# Editing an antibody against glutaredoxin

Our target was glutaredoxin: MQPVEIYSSPLCGFCHAAKRLLKQKGVNFSEINVLAQPARKSEMLKRANGRHTVPQIFVGKTHVGGYDELSALERAGKLDALLGK

We began with this antibody Fv, numbered sequentially along each chain: VH: DVQLQESGPSLVKPSQTLSLTCSVTGDDVILQSWSWIRKFPGNRLEYMGYVRISGKAVYNPSLKSRISITRDTSKNQYYLDLNSVTTEDTATYYCANYSGDYWGQGTLVTVSA VL: DIVLTQSPATLSVTPGNSVSLSCRASQSVNELLHWYQQKSHESPRLLIKYADELESGIPSRFSGSGSGTDFTLSINSVETEDFGMYFCQQLDEDHRTFGGGTKLEIK

Predicted complex (target, then binder):
């Protein structure tokens, strides 16, 4: 099972949607609140290859992107394999 | 090992559409974001755009009216279509992943009457 | 557009000597800058990620530094295989741009 990390903020609707999908997959994930920890936003920018919006989702070494990307992988039947399920 | 290979015509006439294919082996094309970059005569590089894991593409603003980047996950390929080419589109075209650590070998496309 | 200005345009060096290549951005790009090498008839090769992170498989004589607008690629004790073009790239998600390049050639 690959580790999952999500960069988020409290009032982000797509962040909530992404976490809901991960919970539905039964996956534990680390949440990084970029509003509560502003230094982690600089970290996100670097890890996300210049993507500057939340959410940003990482599965192991793979940068998935935001909710649009996560949900696209789920619709394509590719998310379980990426997660290592 | 991930490998990328460009394919397509080496000569295109002005006003036509330049269409290139990048074939990806060693990775599933849906699991990354993928770019097109070109190098003009005189060693100037231009980032043309990329396609995200969602399938949405992001384009260089100067090309936005005439560029399309798409993919076919069943063939493990992604594509460049550049409409209405002129001789100024003569360049070597590269496919690469978005992180920039894997590149194809490049293909020279000449736009000439 | 974020303009990247590389200097010098051409740098002549005797193998064994060390060199530094400059890349200046028209506005801050933080640490979001890559360095590439491109030799004749080859594809670009990623050398340095995020201003200062050496890419796996790249010799340790290459190093990068800088942040914001001023960036440097250093090559300690240049070897004959190092001659070629060097490009910087800034990583804005909406419009990535490259510098004009520096040609490293034998003196």
């Amino acid at each position: 099972m690959q580790p999952v990390e999500i960069y988020s903020s409290p009032l982000c609707g797509f962040c909530h949607a992404a976490k809901r999908l991960l919970k539905q997959k039964g996956v534990n994930f680390s949440e990084i609140n970029v509003l509560a920890q502003p230094a982690r936003k600089s970290e996100m920018l670097k890890r996300a290859n210049g993507r500057h919006t939340v959410p940003q989702i990482f599965v192991g070494k793979t940068h998935v992107g935001g909710y649009d990307e996560l949900s696209a992988l789920e619709r394509a039947g590719k998310l379980d394999a990426l997660l290592g399920k | 090992d991930v490998q990328l290979q460009e394919s397509g015509p080496s000569l295109v006439k002005p006003s036509q559409t330049l269409s290139l294919t990048c074939s990806v082996t060693g990775d599933d094309v849906i699991l990354q974001s993928w770019s097109w970059i070109r190098k003009f005569p005189g060693n100037r590089l231009e980032y043309m755009g990329y396609v995200r894991i969602s399938g949405k593409a992001v384009y260089n603003p100067s090309l936005k009216s005439r560029i399309s980047i798409t993919r076919d996950t069943s063939k493990n390929q992604y594509y460049l279509d550049l409409n209405s080419v002129t001789t100024e589109d003569t360049a070597t075209y590269y496919c690469a992943n978005y992180s920039g650590d894997y590149w194809g070998q490049g293909t020279l496309v000449t736009v000439s009457a | 557009d974020i303009v990247l200005t590389q200097s010098p345009a051409t740098l002549s060096v005797t193998p064994g000597n060390s060199v530094s290549l400059s890349c200046r951005a028209s506005q801050s790009v933080n640490e979001l800058l890559h360095w590439y090498q491109q030799k004749s008839h080859e594809s670009p090769r990623l050398l340095i990620k995020y201003a200062d992170e050496l890419e796996s498989g790249i010799p340790s004589r290459f190093s990068g530094s800088g942040s914001g607008t001023d960036f440097t690629l250093s090559i300690n004790s240049v070897e004959t295989e190092d001659f070629g073009m060097y490009f910087c790239q800034q990583l804005d998600e909406d419009h990535r741009t490259f510098g004009g390049g520096t040609k490293l050639e034998i003196k």

Every structure and outcome here was predicted by computation, and none was tested experimentally.

## Heavy-chain S99Y

Our first candidate, heavy-chain S99Y, left predicted binding essentially unchanged. Ser99 in CDR-H3 had only grazed the target's Asn49. Tyrosine packed against it and hydrogen-bonded to target His63, but the added contacts brought no evident benefit. The starting design remained the incumbent, our best so far.

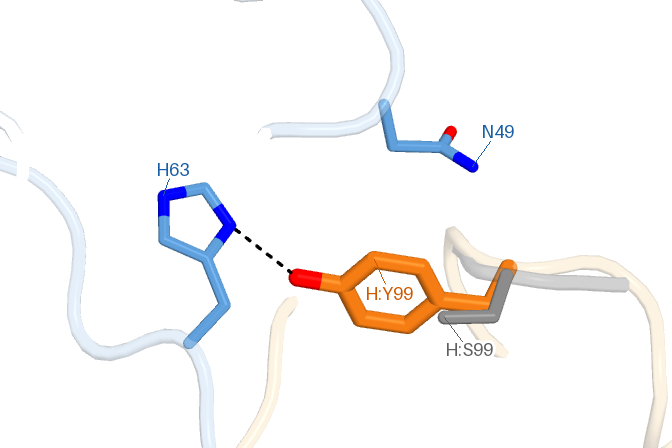
Heavy-chain S99Y near target Asn49 and His63, with the old side chain gray, the new one orange and target residues blue. Here and below, any dashes link polar atoms that lie close in one sampled model; the discussion ignores those that don't recur across predictions.

## Heavy-chain S99H + light-chain L91Q

With heavy-chain S99H + light-chain L91Q, predicted affinity decreased sharply. Both original residues had brushed target Asn49, with Leu91 also near Gly50. No reliable complex emerged, so we could not apportion blame.

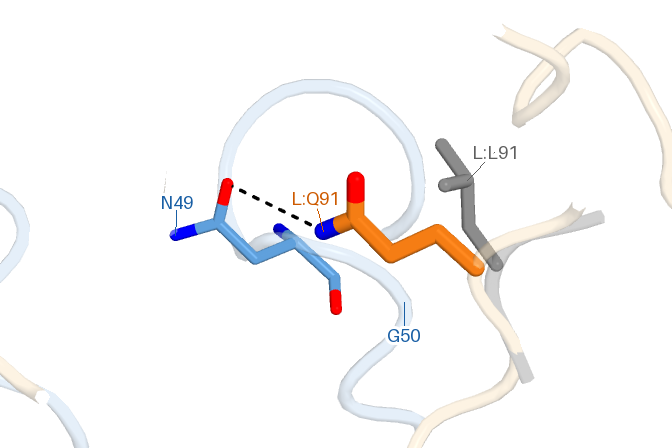
Light-chain L91Q beside target Asn49 and Gly50.

## Light-chain D94E

Light-chain D94E was predicted to be harmless but no real help. Neither acid kept a contact with the target from this CDR-L3 position. Although heavy-chain Arg52 now packed against target Glu69, the incumbent stayed.

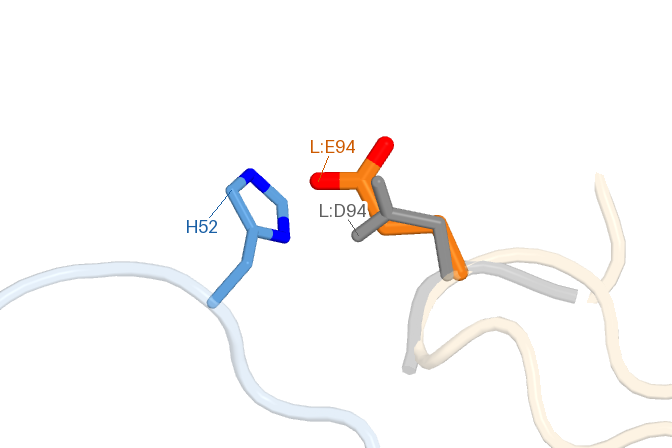
Light-chain D94E near target His52.

## Light-chain L32Y + E93Q

Predicted binding was far weaker with light-chain L32Y + E93Q. Leu32 in CDR-L1 had rested against target Leu45 and Lys46, while Glu93 in CDR-L3 had formed a salt bridge with target Arg51. Without a dependable pose, the cause remained open.

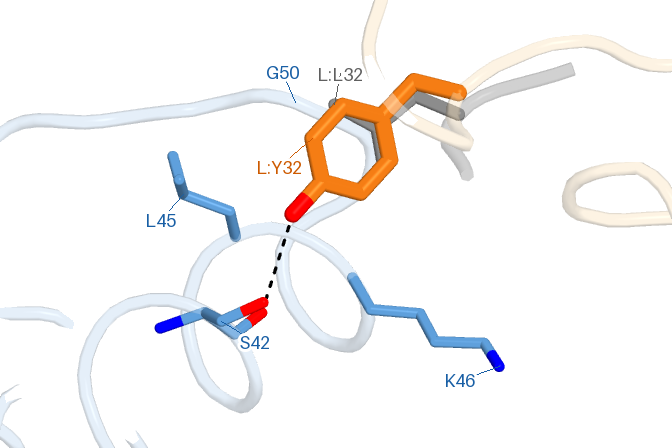
Light-chain L32Y among target Ser42, Leu45, Lys46 and Gly50.

## Heavy-chain I53L + light-chain L91E

Heavy-chain I53L + light-chain L91E was predicted to be very harmful. Ile53 in CDR-H2 had nestled against target Val64, Glu69 and Leu73. Leucine's different branching may have fitted poorly, or a charge at light-chain 91 may have been unwelcome, but the pose was too uncertain to tell.

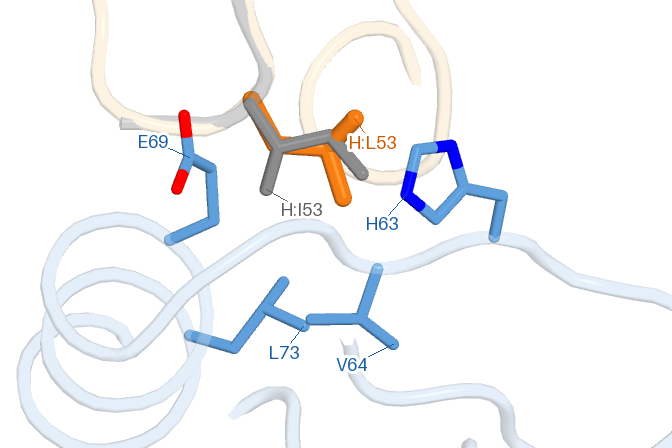
Heavy-chain I53L with target His63, Val64, Glu69 and Leu73.

## Light-chain E93T

Light-chain E93T increased predicted affinity and gave us a new incumbent. Notice what it surrendered: Glu93 had packed on target Arg51 and His52 and salt-bridged to Arg51, whereas threonine held no lasting contact. However, light-chain Asp92 gained a backbone hydrogen bond to His52, and light-chain Leu32 reached target Gly50. Perhaps the smaller residue let its neighbors settle better.

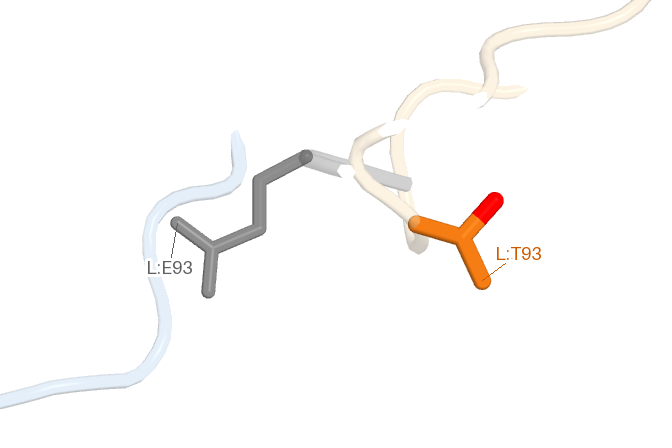
Light-chain E93T, with the old binder laid onto the new pose and no target residue close enough to draw.

## Heavy-chain D28Y + S99V

Heavy-chain D28Y + S99V was expected to reduce affinity. Tyrosine in CDR-H1 lost Asp28's salt bridge to target Lys78 and found no replacement, while Val99, like serine, merely skimmed target Asn49. The missing charge pair was a plausible cause, though untested alone.

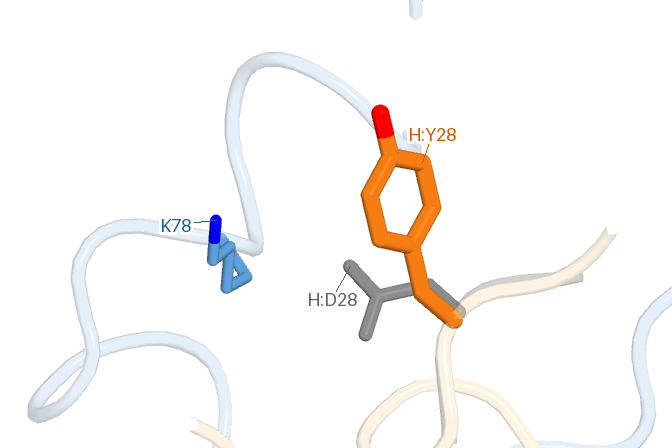
Heavy-chain D28Y near target Lys78.

## Heavy-chain R52K + light-chain D92I

For heavy-chain R52K + light-chain D92I, predicted binding was weaker. Arg52 had packed against the target's like-charged Arg51, and lysine instead formed a salt bridge with target Glu69. But Ile92 lost aspartate's hydrogen bonds to target His52, which may have outweighed that attractive pairing.

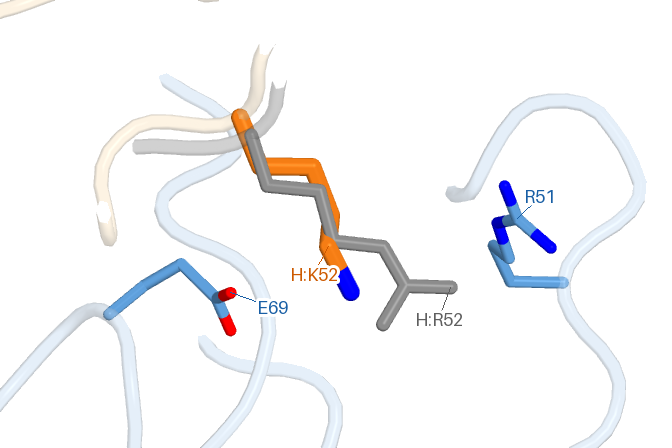
Heavy-chain R52K with target Arg51 and Glu69.

## Heavy-chain S54Y + S99L

Predicted affinity decreased steeply with heavy-chain S54Y + S99L, and no trustworthy pose remained. Ser54 had sat against target Asp68 and Glu69, hydrogen-bonding to the latter. Tyrosine may have been too large there, although leucine beside target Asn49 could also have contributed.

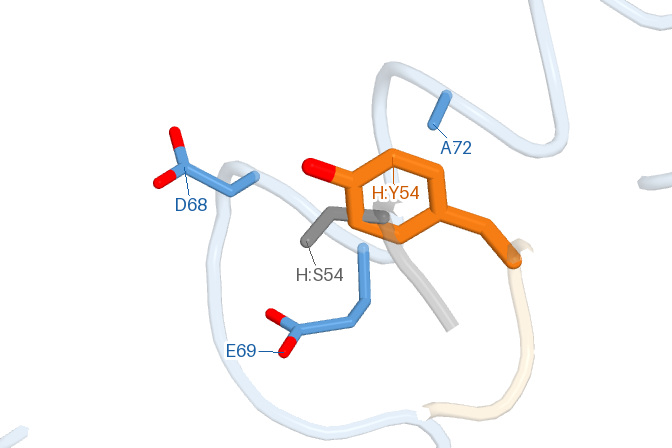
Heavy-chain S54Y beside target Asp68, Glu69 and Ala72.

## Heavy-chain S99G + light-chain T93E

Heavy-chain S99G + light-chain T93E was predicted to be harmful. Gly99 stayed marginal to the interface. Restoring Glu93 recovered the salt bridge to target Arg51, but light-chain Asp92 lost its backbone hydrogen bond to target His52. This echoed the earlier preference for threonine, though glycine's share was unknown.

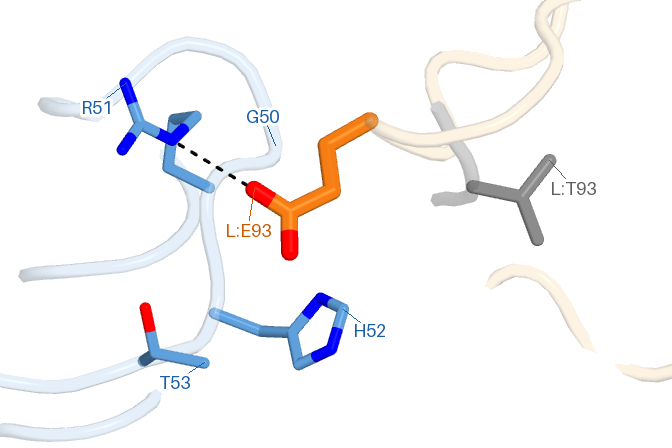
Light-chain T93E near target Gly50, Arg51, His52 and Thr53, with the old binder laid onto the new pose.

## Heavy-chain Y98E + light-chain D92Y

Heavy-chain Y98E + light-chain D92Y made predicted binding stronger, and both edits joined the incumbent. Glu98 in CDR-H3 preserved tyrosine's packing on target Asn49 and added a salt bridge to target Arg51. Tyr92 kept the backbone hydrogen bond to target His52, trading aspartate's other hydrogen bond for packing against that residue. Either edit, or both, could have supplied the gain.

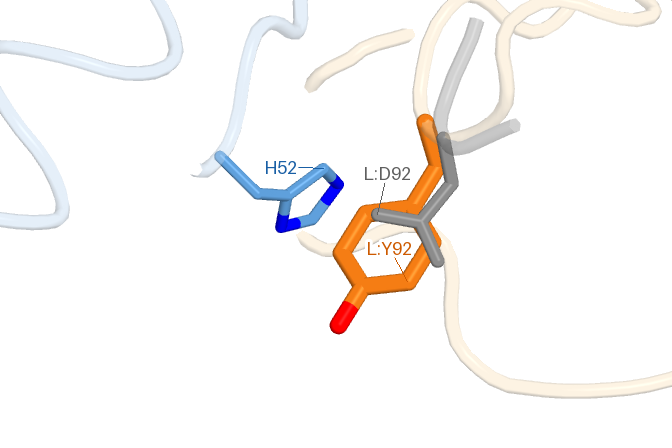
Light-chain D92Y beside target His52.

## Heavy-chain S99G + light-chain Y92R

Heavy-chain S99G + light-chain Y92R was expected to reduce affinity greatly. Gly99 drifted out of contact, and Arg92 only brushed target Gly50 and His52, losing tyrosine's packing and backbone hydrogen bond. As with isoleucine, loosening the hold on His52 may have been costly.

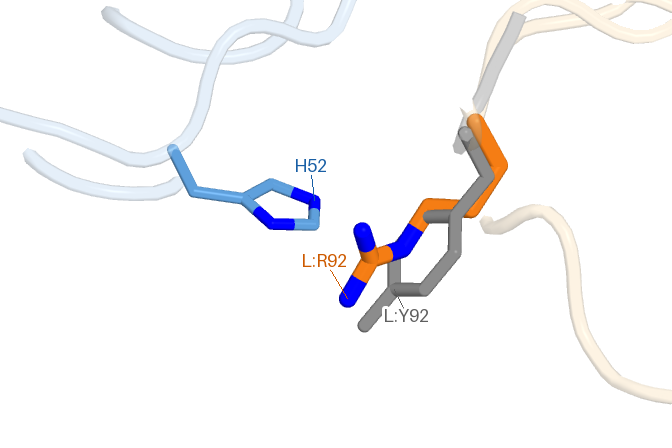
Light-chain Y92R near target His52.

## Heavy-chain I30D + I53V

With heavy-chain I30D + I53V, predicted binding became much weaker. Asp30 gained a salt bridge to target Lys78 but abandoned target Leu73, and the shorter Val53 no longer reached target Val64. Apparently a new charge pair could not replace hydrophobic coverage of this patch.

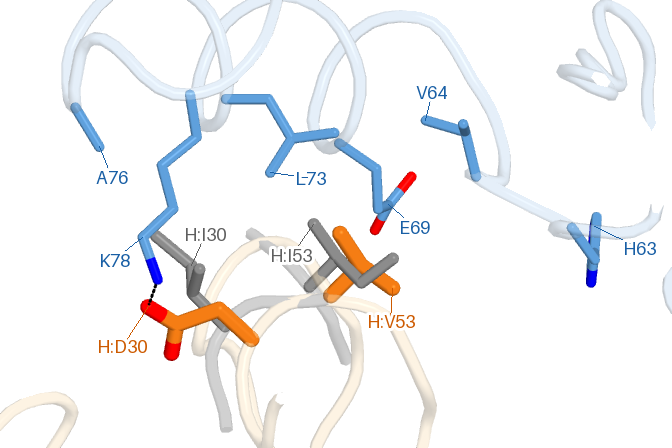
Heavy-chain I30D + I53V with target His63, Val64, Glu69, Leu73, Ala76 and Lys78.

## Light-chain L32Q

On its own, light-chain L32Q was predicted to be severely harmful. Glutamine exchanged leucine's packing on target Leu45 and Lys46 for a hydrogen bond to the Leu45 backbone. Light-chain Glu53 also lost its salt bridge to Lys46. A polar amide seemed a poor substitute on this surface.

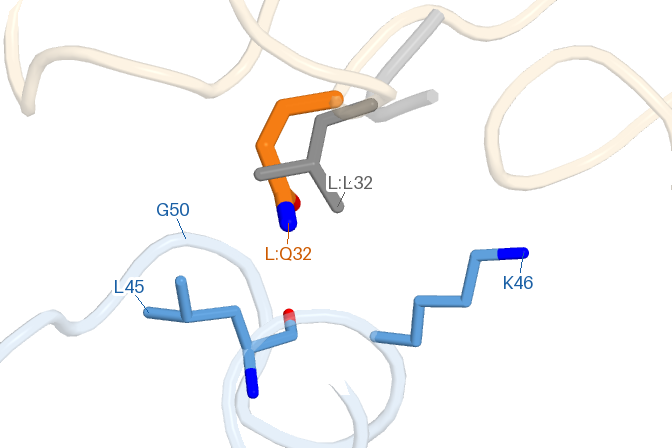
Light-chain L32Q beside target Leu45, Lys46 and Gly50.

## Heavy-chain Q32L + E98F

Predicted affinity decreased markedly with heavy-chain Q32L + E98F. Position 32 made no persistent target contact before or after. Phe98 still packed on target Asn49 but could not salt-bridge to Arg51, making the lost acid the likelier explanation.

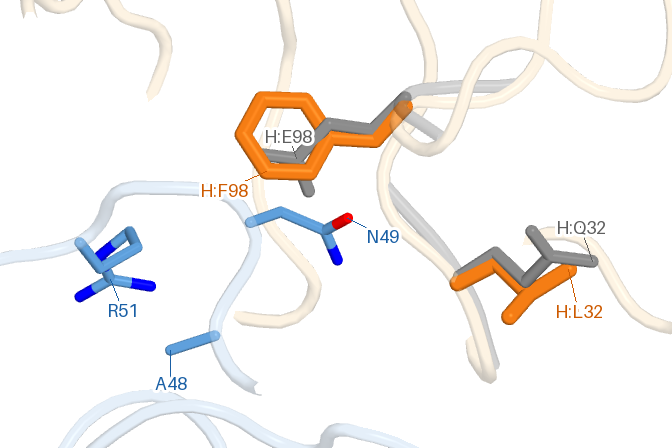
Heavy-chain Q32L + E98F with target Ala48, Asn49 and Arg51.

## Light-chain L32F

Light-chain L32F gave far weaker predicted binding. Phenylalanine touched target Leu45 but lost Lys46, and light-chain Tyr92 let go of target His52. Taken with the glutamine and tyrosine candidates, this suggested that leucine's shape mattered as well as its hydrophobicity.

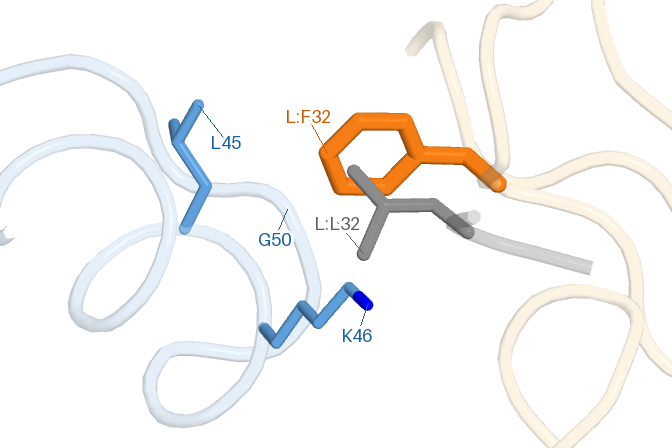
Light-chain L32F beside target Leu45, Lys46 and Gly50.

## Heavy-chain I30Y + E98Q

Heavy-chain I30Y + E98Q was expected to reduce affinity substantially. Tyr30 kept isoleucine's contacts with target Leu73 and Lys78 and added Ala76. Neutral Gln98 lost the bridge to target Arg51 and scarcely met Asn49. Suspicion again fell on the missing acid, though tyrosine's bulk was not cleared.

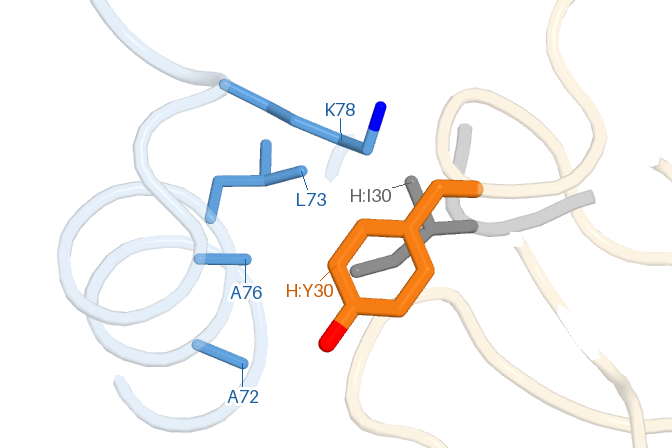
Heavy-chain I30Y with target Ala72, Leu73, Ala76 and Lys78.

## Heavy-chain S33D + light-chain L91T

Heavy-chain S33D + light-chain L91T was predicted to be helpful, and it became the incumbent. Ser33 in CDR-H1 had hardly touched target Arg51; aspartate now formed a salt bridge with it. Thr91 turned leucine's glancing contact with target Asn49 into packing and a hydrogen bond. Meanwhile, heavy-chain Glu98 gave up Arg51 and hydrogen-bonded to Asn49. We could credit only the pair.

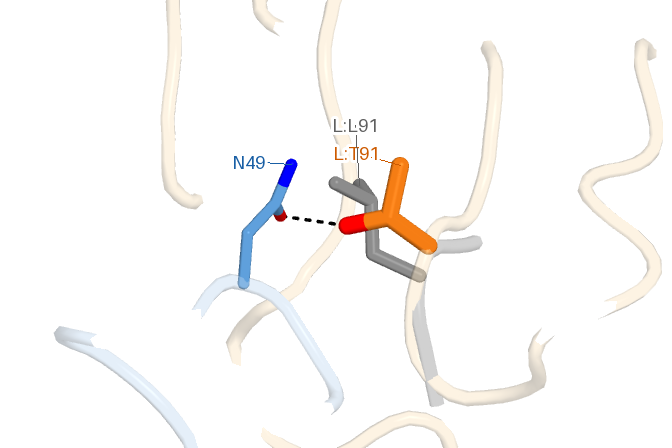
Light-chain L91T beside target Asn49.

## What the predictions favor

The best design carried heavy-chain S33D + Y98E and light-chain L91T + D92Y + E93T. Its modelled interface was confident, and its predicted binding was far stronger than at the start.

Its sequence was: VH: DVQLQESGPSLVKPSQTLSLTCSVTGDDVILQDWSWIRKFPGNRLEYMGYVRISGKAVYNPSLKSRISITRDTSKNQYYLDLNSVTTEDTATYYCANESGDYWGQGTLVTVSA VL: DIVLTQSPATLSVTPGNSVSLSCRASQSVNELLHWYQQKSHESPRLLIKYADELESGIPSRFSGSGSGTDFTLSINSVETEDFGMYFCQQTYTDHRTFGGGTKLEIK

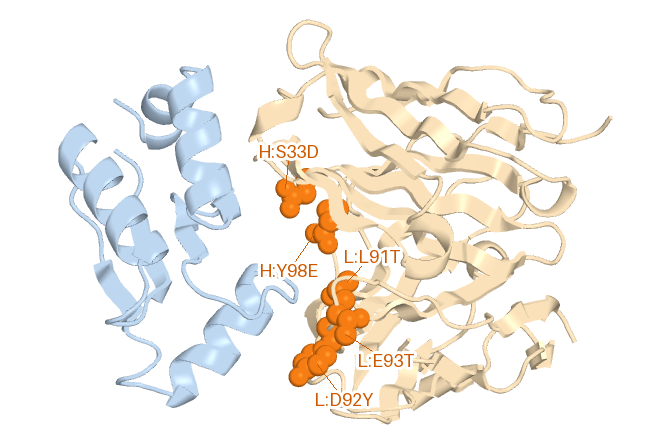
The final complex, with the target pale blue, the binder pale orange and side chains changed from the start as orange spheres.

Around the target's loop from Asn49 to His52, the predictions favored a heavy-chain acid for Arg51, ultimately Asp33, and polar partners for Asn49: heavy-chain Glu98 and light-chain Thr91 and Arg96. They also favored light-chain Tyr92 against His52, a small neutral threonine at light-chain 93, and leucine at light-chain 32, which ended up against Asn49.

Elsewhere, the favored designs covered target Val64 and Leu73 with aliphatic heavy-chain Ile30 and Ile53, and placed small, polar heavy-chain Ser54 beside Glu69. Opposite charges completed the interface: heavy-chain Asp28 with target Lys78, heavy-chain Lys56 with target Asp68, and light-chain Glu53 with target Lys46, which light-chain Tyr50 also held.

The predictions argued most directly against glutamine or phenylalanine at light-chain 32. Paired edits also cautioned against losing the hold on His52, neutralizing heavy-chain 98, or trading hydrophobic packing for an extra salt bridge.